Student: The target is a TonB-dependent receptor from Flavobacterium columnare: MQKIKLFLLLTLFPVTLFAQIEIKGKIIDKNNSPVQLAEVIMLNLDSKAVGTTLTNEEGFFKIKLVSGYYSLKVK

The starting nanobody is: QVQLVESGGGLVQAGGSLRLSCAASGFIKDIEDNAWYRQAPGKEREWVAAINGRGGYTKYADSVKGRFTISRDNAKNTVYLQMNSLKPEDTAVYYCYVVGDDQYWGQGTQVTVSA

Computed backbone of the complex, before any changes:
Amino acid sequence: MQKIKLFLLLTLFPVTLFAQIEIKGKIIDKNNSPVQLAEVIMLNLDSKAVGTTLTNEEGFFKIKLVSGYYSLKVK
Amino acid sequence: QVQLVESGGGLVQAGGSLRLSCAASGFIKDIEDNAWYRQAPGKEREWVAAINGRGGYTKYADSVKGRFTISRDNAKNTVYLQMNSLKPEDTAVYYCYVVGDDQYWGQGTQVTVSA
């Protein structure tokens, strides 16, 4: 199993009642090499999965979620 | 307004094979990854297989490795899942997934593997 480092970039838009954010990041292994096709799972405060995406060949991921607080699980 | 449409599901005996197809009806900007997920009754949706946008790199869940093959036909804008040596545990609704300028999910196709 690879050790994975995560860089998280969060941008917020002022929107009406249904604010959405785009969460971006990059997954690298212990040698700073990108990890492609890693499953990134977004967990809410109750630790329930609320979104999933995959990293591209440069190790980047992005996902749109409602505005809030999330933790990530990478597989 | 891209539409993802899965096909090829059905009922098959254990040990049998099925080939799932997923066609995207229009342009998806900056396609990065294609994947298949599945969801069995009473379980969370789980990732099964993925292929990068160029088709040169694939990854599989341990439970299907060696039995399932994901592939892509860029000319037809279609992603396939070849499922061999099927087991009753593979019974699920299978969903096509595309990551590009946005995330796209198909409606799902039922696969049922009888003992």

Tutor: The structures and outcomes discussed here are predicted rather than measured, so real binding may differ.

Student: Numbering each chain sequentially, binder R54 in CDR2 forms a salt bridge with target E57. Is the R54N mutant worse at binding than the starting design, our reference?

Tutor: No, they're predicted to be comparable. Asparagine only grazes E57, which suggests the salt bridge contributes little. The reference keeps R54.

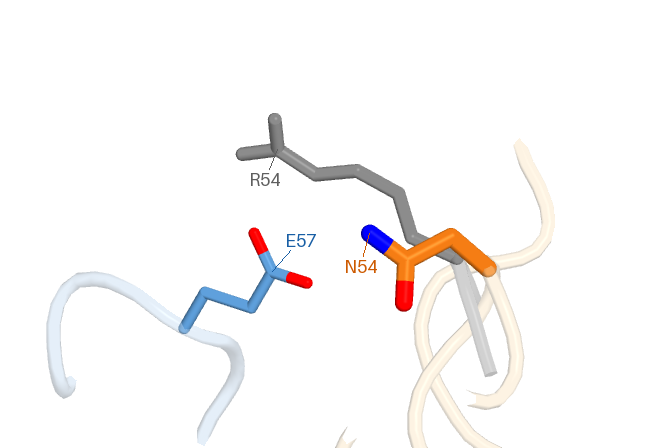
R54N is shown with target E57, with the old side chain gray, the new one orange and the target blue. In every panel, a dashed line is a polar contact in that particular model; only those that persist from model to model count as bonds in the text.

Student: In CDR2, binder Y57 rests against target Q36 and L37, while binder K59 touches L37 and hydrogen-bonds to its backbone. Would Y57I with K59W help or hurt the interaction?

Tutor: Hurt, according to the prediction, so neither is kept. The mutant cannot be placed reliably on the target. Losing the lysine's hydrogen bond may matter, but this pair alone cannot assign blame.

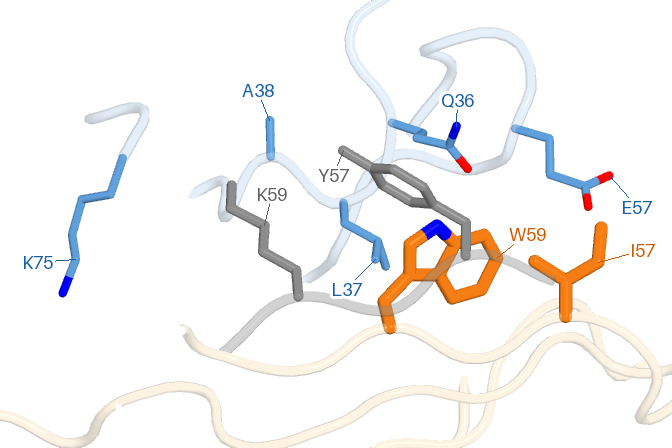
Y57I and K59W are shown with target Q36, L37, A38, E57 and K75.

Student: How would you characterise the impact on the bound state of Y57I alone, replacing the ring against target Q36 and L37?

Tutor: The modelled bound state is about as stable, and the reference stands. Isoleucine touches both residues too, which points to K59W as the likely problem in the pair.

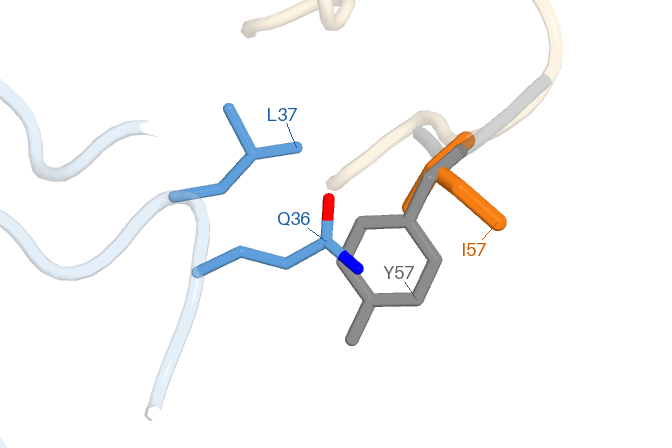
Y57I is shown with target Q36 and L37.

Student: Binder D33 in CDR1 lies against target L37 and L54. Does D33E make the binder stick better?

Tutor: No, predicted binding stays roughly where it was, so D33 stays. Glutamate touches both leucines and reaches target N56, hydrogen-bonding to its backbone. Among other shifts, binder E32 loses hold of N56, so gains and losses may cancel.

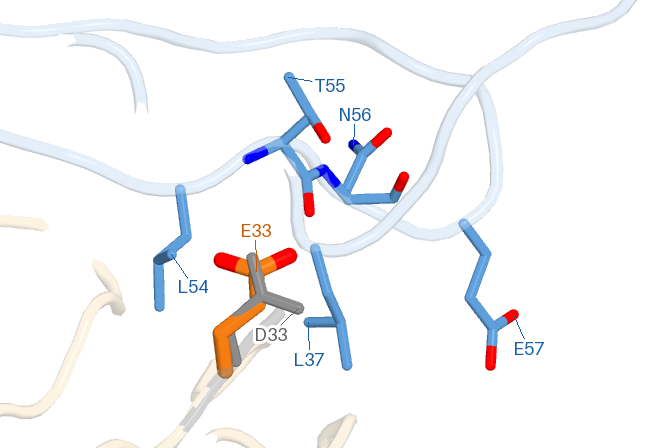
D33E is shown with target L37, L54, T55, N56 and E57.

Student: Binder E32 in CDR1 touches and hydrogen-bonds to target N56, and binder D101 in CDR3 just brushes target K62. Is the mutant with E32L and D101E worse at binding than the reference?

Tutor: No, they're computed to be comparable, and neither edit is kept. Leucine finds no lasting contact, while the longer E101 forms a salt bridge with K62. One polar interaction may simply replace another.

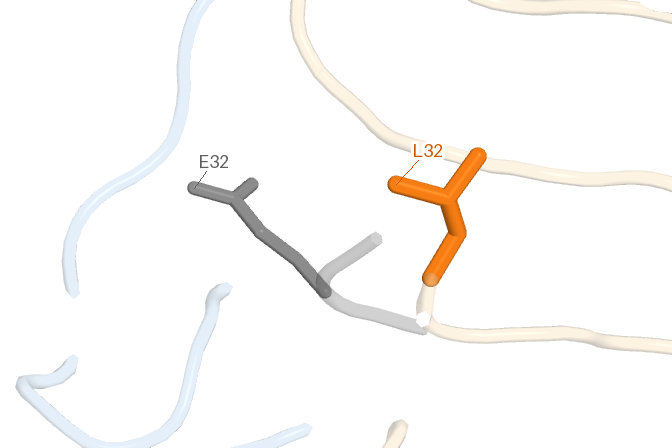
E32L is shown with the old binder laid onto the new pose.

Student: Binder A50 in CDR2 sits against target L37. Would A50W help or hurt?

Tutor: It is expected to hurt, and alanine stays. No dependable bound arrangement emerges. A methyl group already reaches L37, so there is probably too little room for tryptophan's double ring.

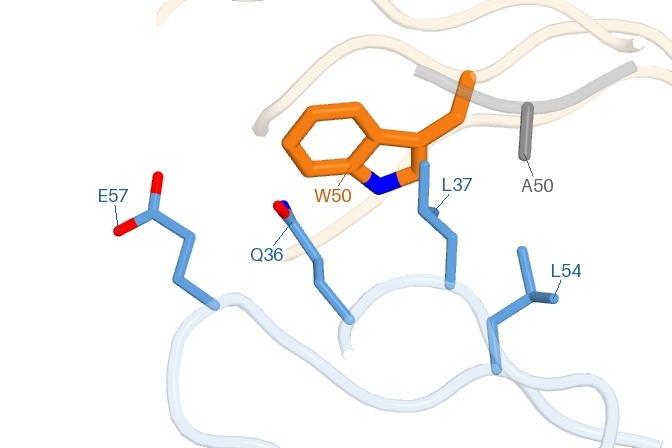
A50W is shown with target Q36, L37, L54 and E57.

Student: Y57H changes the binder's ring against target Q36 and L37, and K59Y replaces the lysine bonded to L37's backbone. What do they do together to the bound state?

Tutor: They are predicted to destabilise it, so both are dropped. The binder's placement is too uncertain to read new contacts. Either edit could disturb the fit around L37.

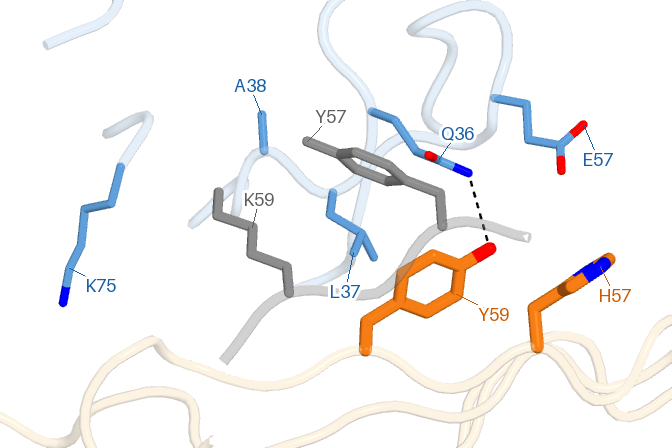
Y57H and K59Y are shown with target Q36, L37, A38, E57 and K75.

Student: Does K59Y alone, replacing that same partner of target L37, make the binder stick better?

Tutor: No, it makes predicted binding worse, and lysine stays. Again there is no trustworthy placement, so this edit suffices to do harm. A rigid ring probably cannot mimic a flexible chain that lies along L37 and offers an amino group to its backbone.

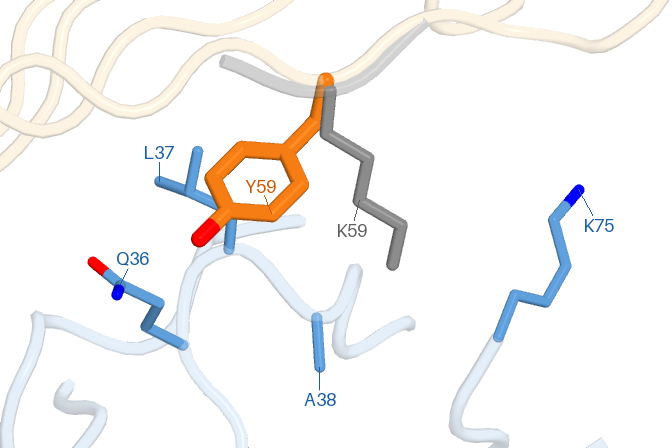
K59Y is laid onto the earlier design's pose, with target Q36, L37, A38 and K75.

Student: Binder N34 in CDR1 has no consistent contact with the target. Is the N34T mutant worse at binding than the reference?

Tutor: No, the predictions are comparable, and the edit is left behind. Threonine only skims target L54. Binder Y37 gains a hydrogen bond to target E39 while binder E32 loses its bond to target N56, so the rearrangements seem to balance.

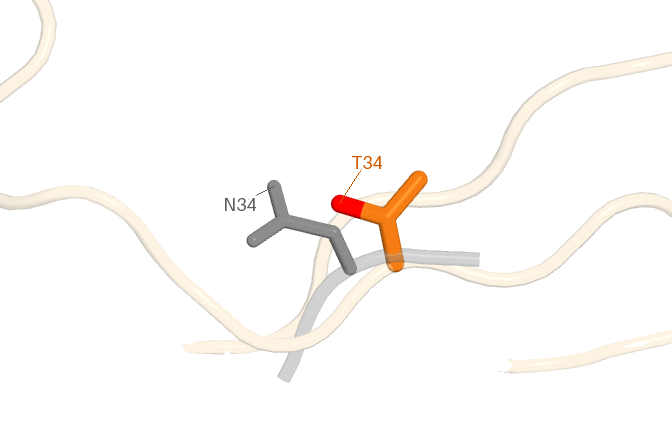
The binder's N34T edit is shown in close-up.

Student: Would Y57F, removing the hydroxyl from the binder's ring beside target Q36 and L37, help or hurt?

Tutor: Neither, really, in the prediction, so tyrosine remains. Phenylalanine keeps both contacts, as isoleucine does. The position seems to work through nonpolar surface, with little need for the hydroxyl.

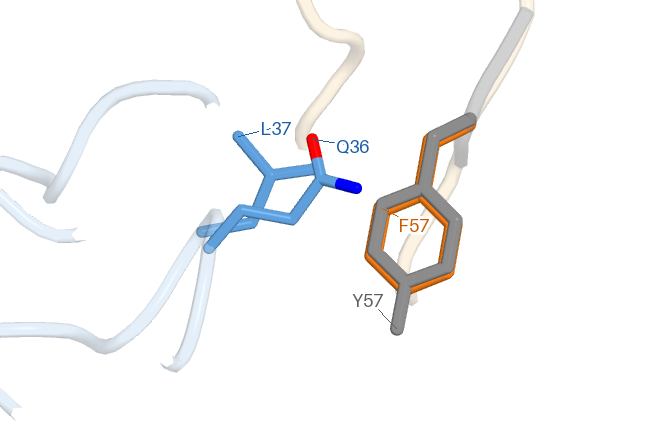
Y57F is shown with target Q36 and L37.

Student: Binder G55 in CDR2 makes no lasting contact with the target. How does G55S affect the bound state?

Tutor: The modelled bound state is stabilised, and this mutant becomes the reference. Serine hydrogen-bonds to target Q36, plausibly anchoring the loop where glycine has no side chain to offer. Contacts also shift elsewhere: binder Q103 gains a bond to the backbone of target K62, and binder Y37 switches its bond from target T52 to E39.

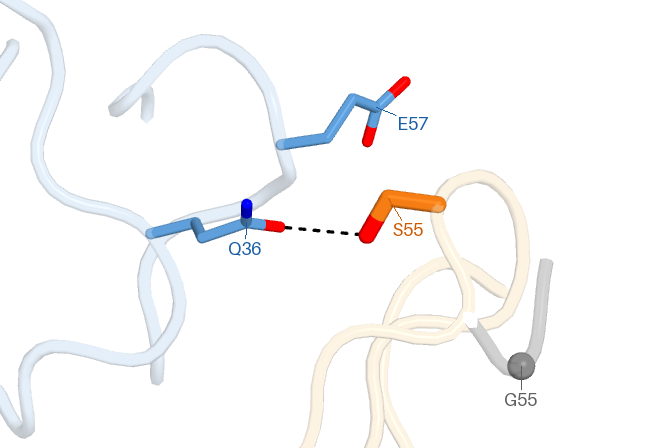
G55S is shown with target Q36 and E57, with the old binder laid onto the new pose.

Student: Binder A50 touches target L37, and binder Y57 touches target Q36 and L37. Do A50F and Y57T together make the new reference stick better?

Tutor: No, they make predicted binding far worse, and both are discarded. The mutant has no reliable docking position. Crowding at position 50 is plausible, though the smaller threonine might also cover L37 less well.

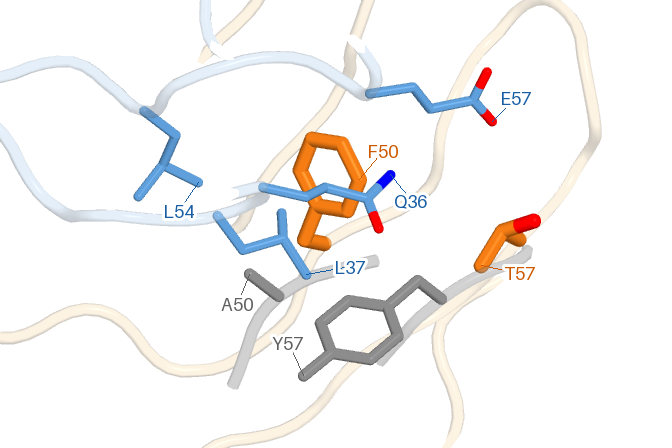
A50F and Y57T are shown with target Q36, L37, L54 and E57.

Student: K59E reverses the charge of the binder residue that touches target L37 and bonds to its backbone. Is this mutant worse at binding than the reference?

Tutor: Yes, it is predicted to be worse, so K59 stays. Glutamate still touches L37, but the hydrogen bond disappears, and binder Q103 loses target T53. A carboxylate cannot donate to a backbone carbonyl, which supports the idea that lysine's bond matters beyond simple contact.

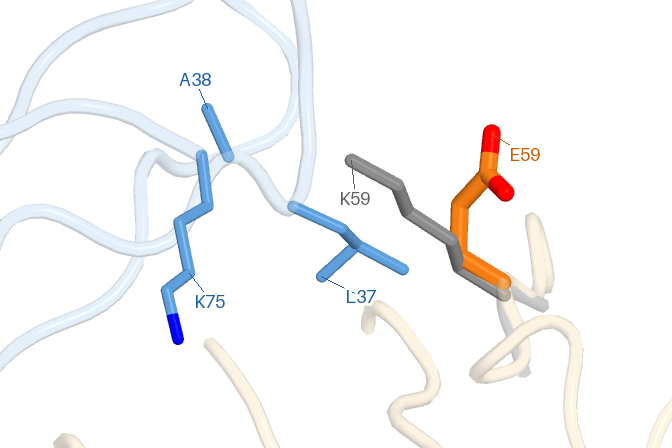
K59E is shown with target L37, A38 and K75.

Student: Binder Q103 in CDR3 touches target T53 and I63, and hydrogen-bonds to T53 and the backbone of target K62. Would Q103N help or hurt when paired with K59F, which replaces the lysine on target L37?

Tutor: The pair is computed to hurt badly and is not kept. No credible bound arrangement appears. Phenylalanine cannot make lysine's hydrogen bond, and the shorter asparagine may miss its partners, but their shares cannot be separated.

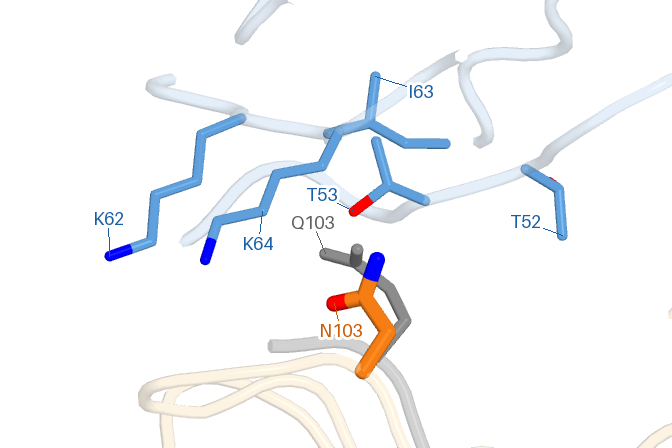
Q103N is laid onto the earlier design's pose, with target T52, T53, K62, I63 and K64.

Student: What is the impact on the bound state of A50F alone, enlarging the binder's methyl group against target L37?

Tutor: It is strongly destabilised in the prediction, and the reference stands. The binder again lacks a dependable placement. The ring does great harm even without Y57T, probably through crowding.

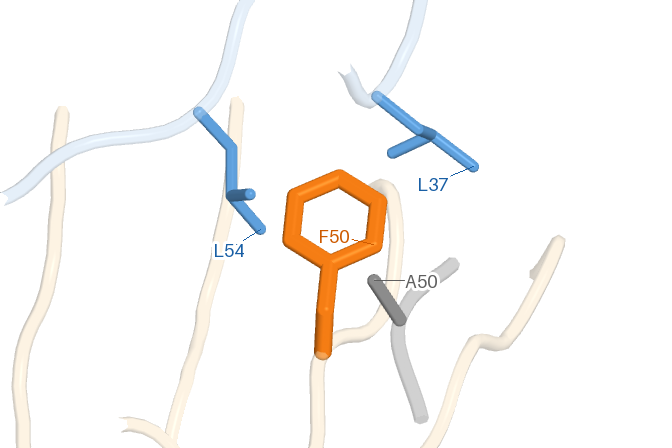
A50F is shown with target L37 and L54.

Student: Does A50N, putting a modest polar side chain at that same contact with target L37, make the binder stick better?

Tutor: No, it makes expected binding far worse, so alanine remains. New contacts cannot be read with confidence. Asparagine, phenylalanine and tryptophan are all larger than alanine, which suggests limited space, and burying an amide against leucine may add a further cost.

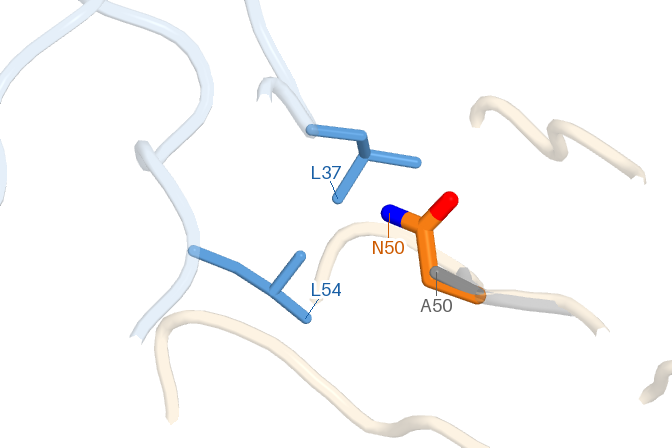
A50N is laid onto the earlier design's pose, with target L37 and L54.

Student: Back in CDR1, binder D33 lies against target L37 and L54. Is the D33W mutant worse at binding than the reference?

Tutor: No, it's predicted to be better, and it becomes the reference, retaining G55S. Tryptophan touches target L37, T53 and L54 and hydrogen-bonds to L54's backbone. A broad, mostly nonpolar ring probably suits those leucines better than the charge of aspartate or glutamate.

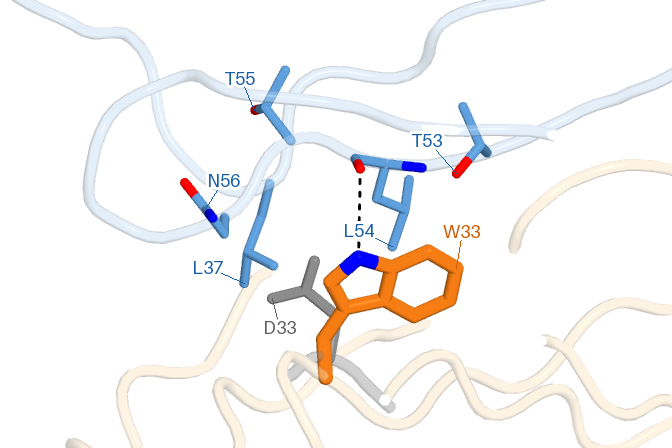
D33W is shown with target L37, T53, L54, T55 and N56.

Student: In this reference, binder N52 in CDR2 only brushes target Q36, L37 and E57, and binder V99 in CDR3 rests on target K62. Would N52L with V99E help or hurt?

Tutor: Help, by the prediction, and both are carried forward. Leucine settles against target Q36, L37, N56 and E57, while glutamate hardly reaches K62. Binder R54 gains a salt bridge with target E58, and binder W33 gains N56 but loses its contact with target T53 and its backbone hydrogen bond. Closer packing by leucine is a plausible cause, but neither edit is isolated.

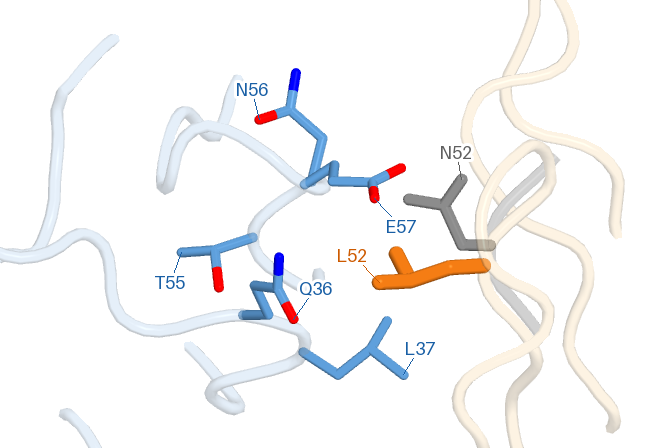
N52L is shown with target Q36, L37, T55, N56 and E57.

Student: Which design comes out best overall?

Tutor: The one carrying D33W, N52L, G55S and V99E: QVQLVESGGGLVQAGGSLRLSCAASGFIKDIEWNAWYRQAPGKEREWVAAILGRSGYTKYADSVKGRFTISRDNAKNTVYLQMNSLKPEDTAVYYCYVEGDDQYWGQGTQVTVSA

It is predicted to bind far better than the start, with moderate confidence in its interface.

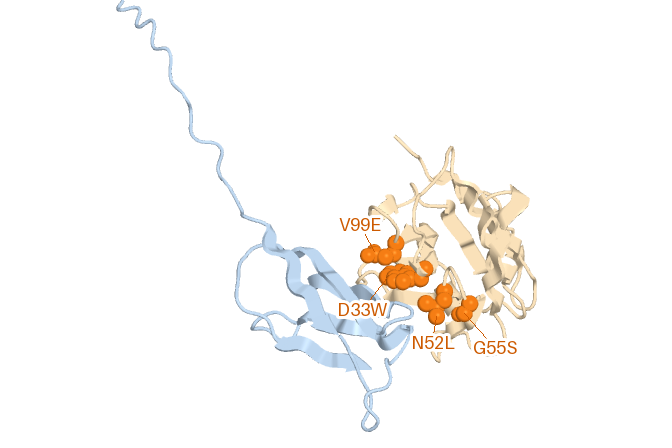
The final complex is shown with the target pale blue, the binder pale orange and side chains that differ from the start as orange spheres.

Student: What does this target want from a binder?

Tutor: The predictions favor CDR1 and CDR2 closing around target L37, with nonpolar cover extending to target L54. On the binder, that means a large aromatic at 33, a small alanine at 50, and lysine at 59 to bond with L37's backbone. Framework W47 adds contact with target E39 and L54. Serine is favored at binder position 55, and so is leucine at 52, though only in company with V99E.

There is more freedom at binder position 57, which accepts tyrosine, phenylalanine or isoleucine, and the salt bridge from binder R54 looks dispensable, at least in the starting design. The predictions argue against enlarging A50 or replacing K59 with an aromatic or acidic side chain.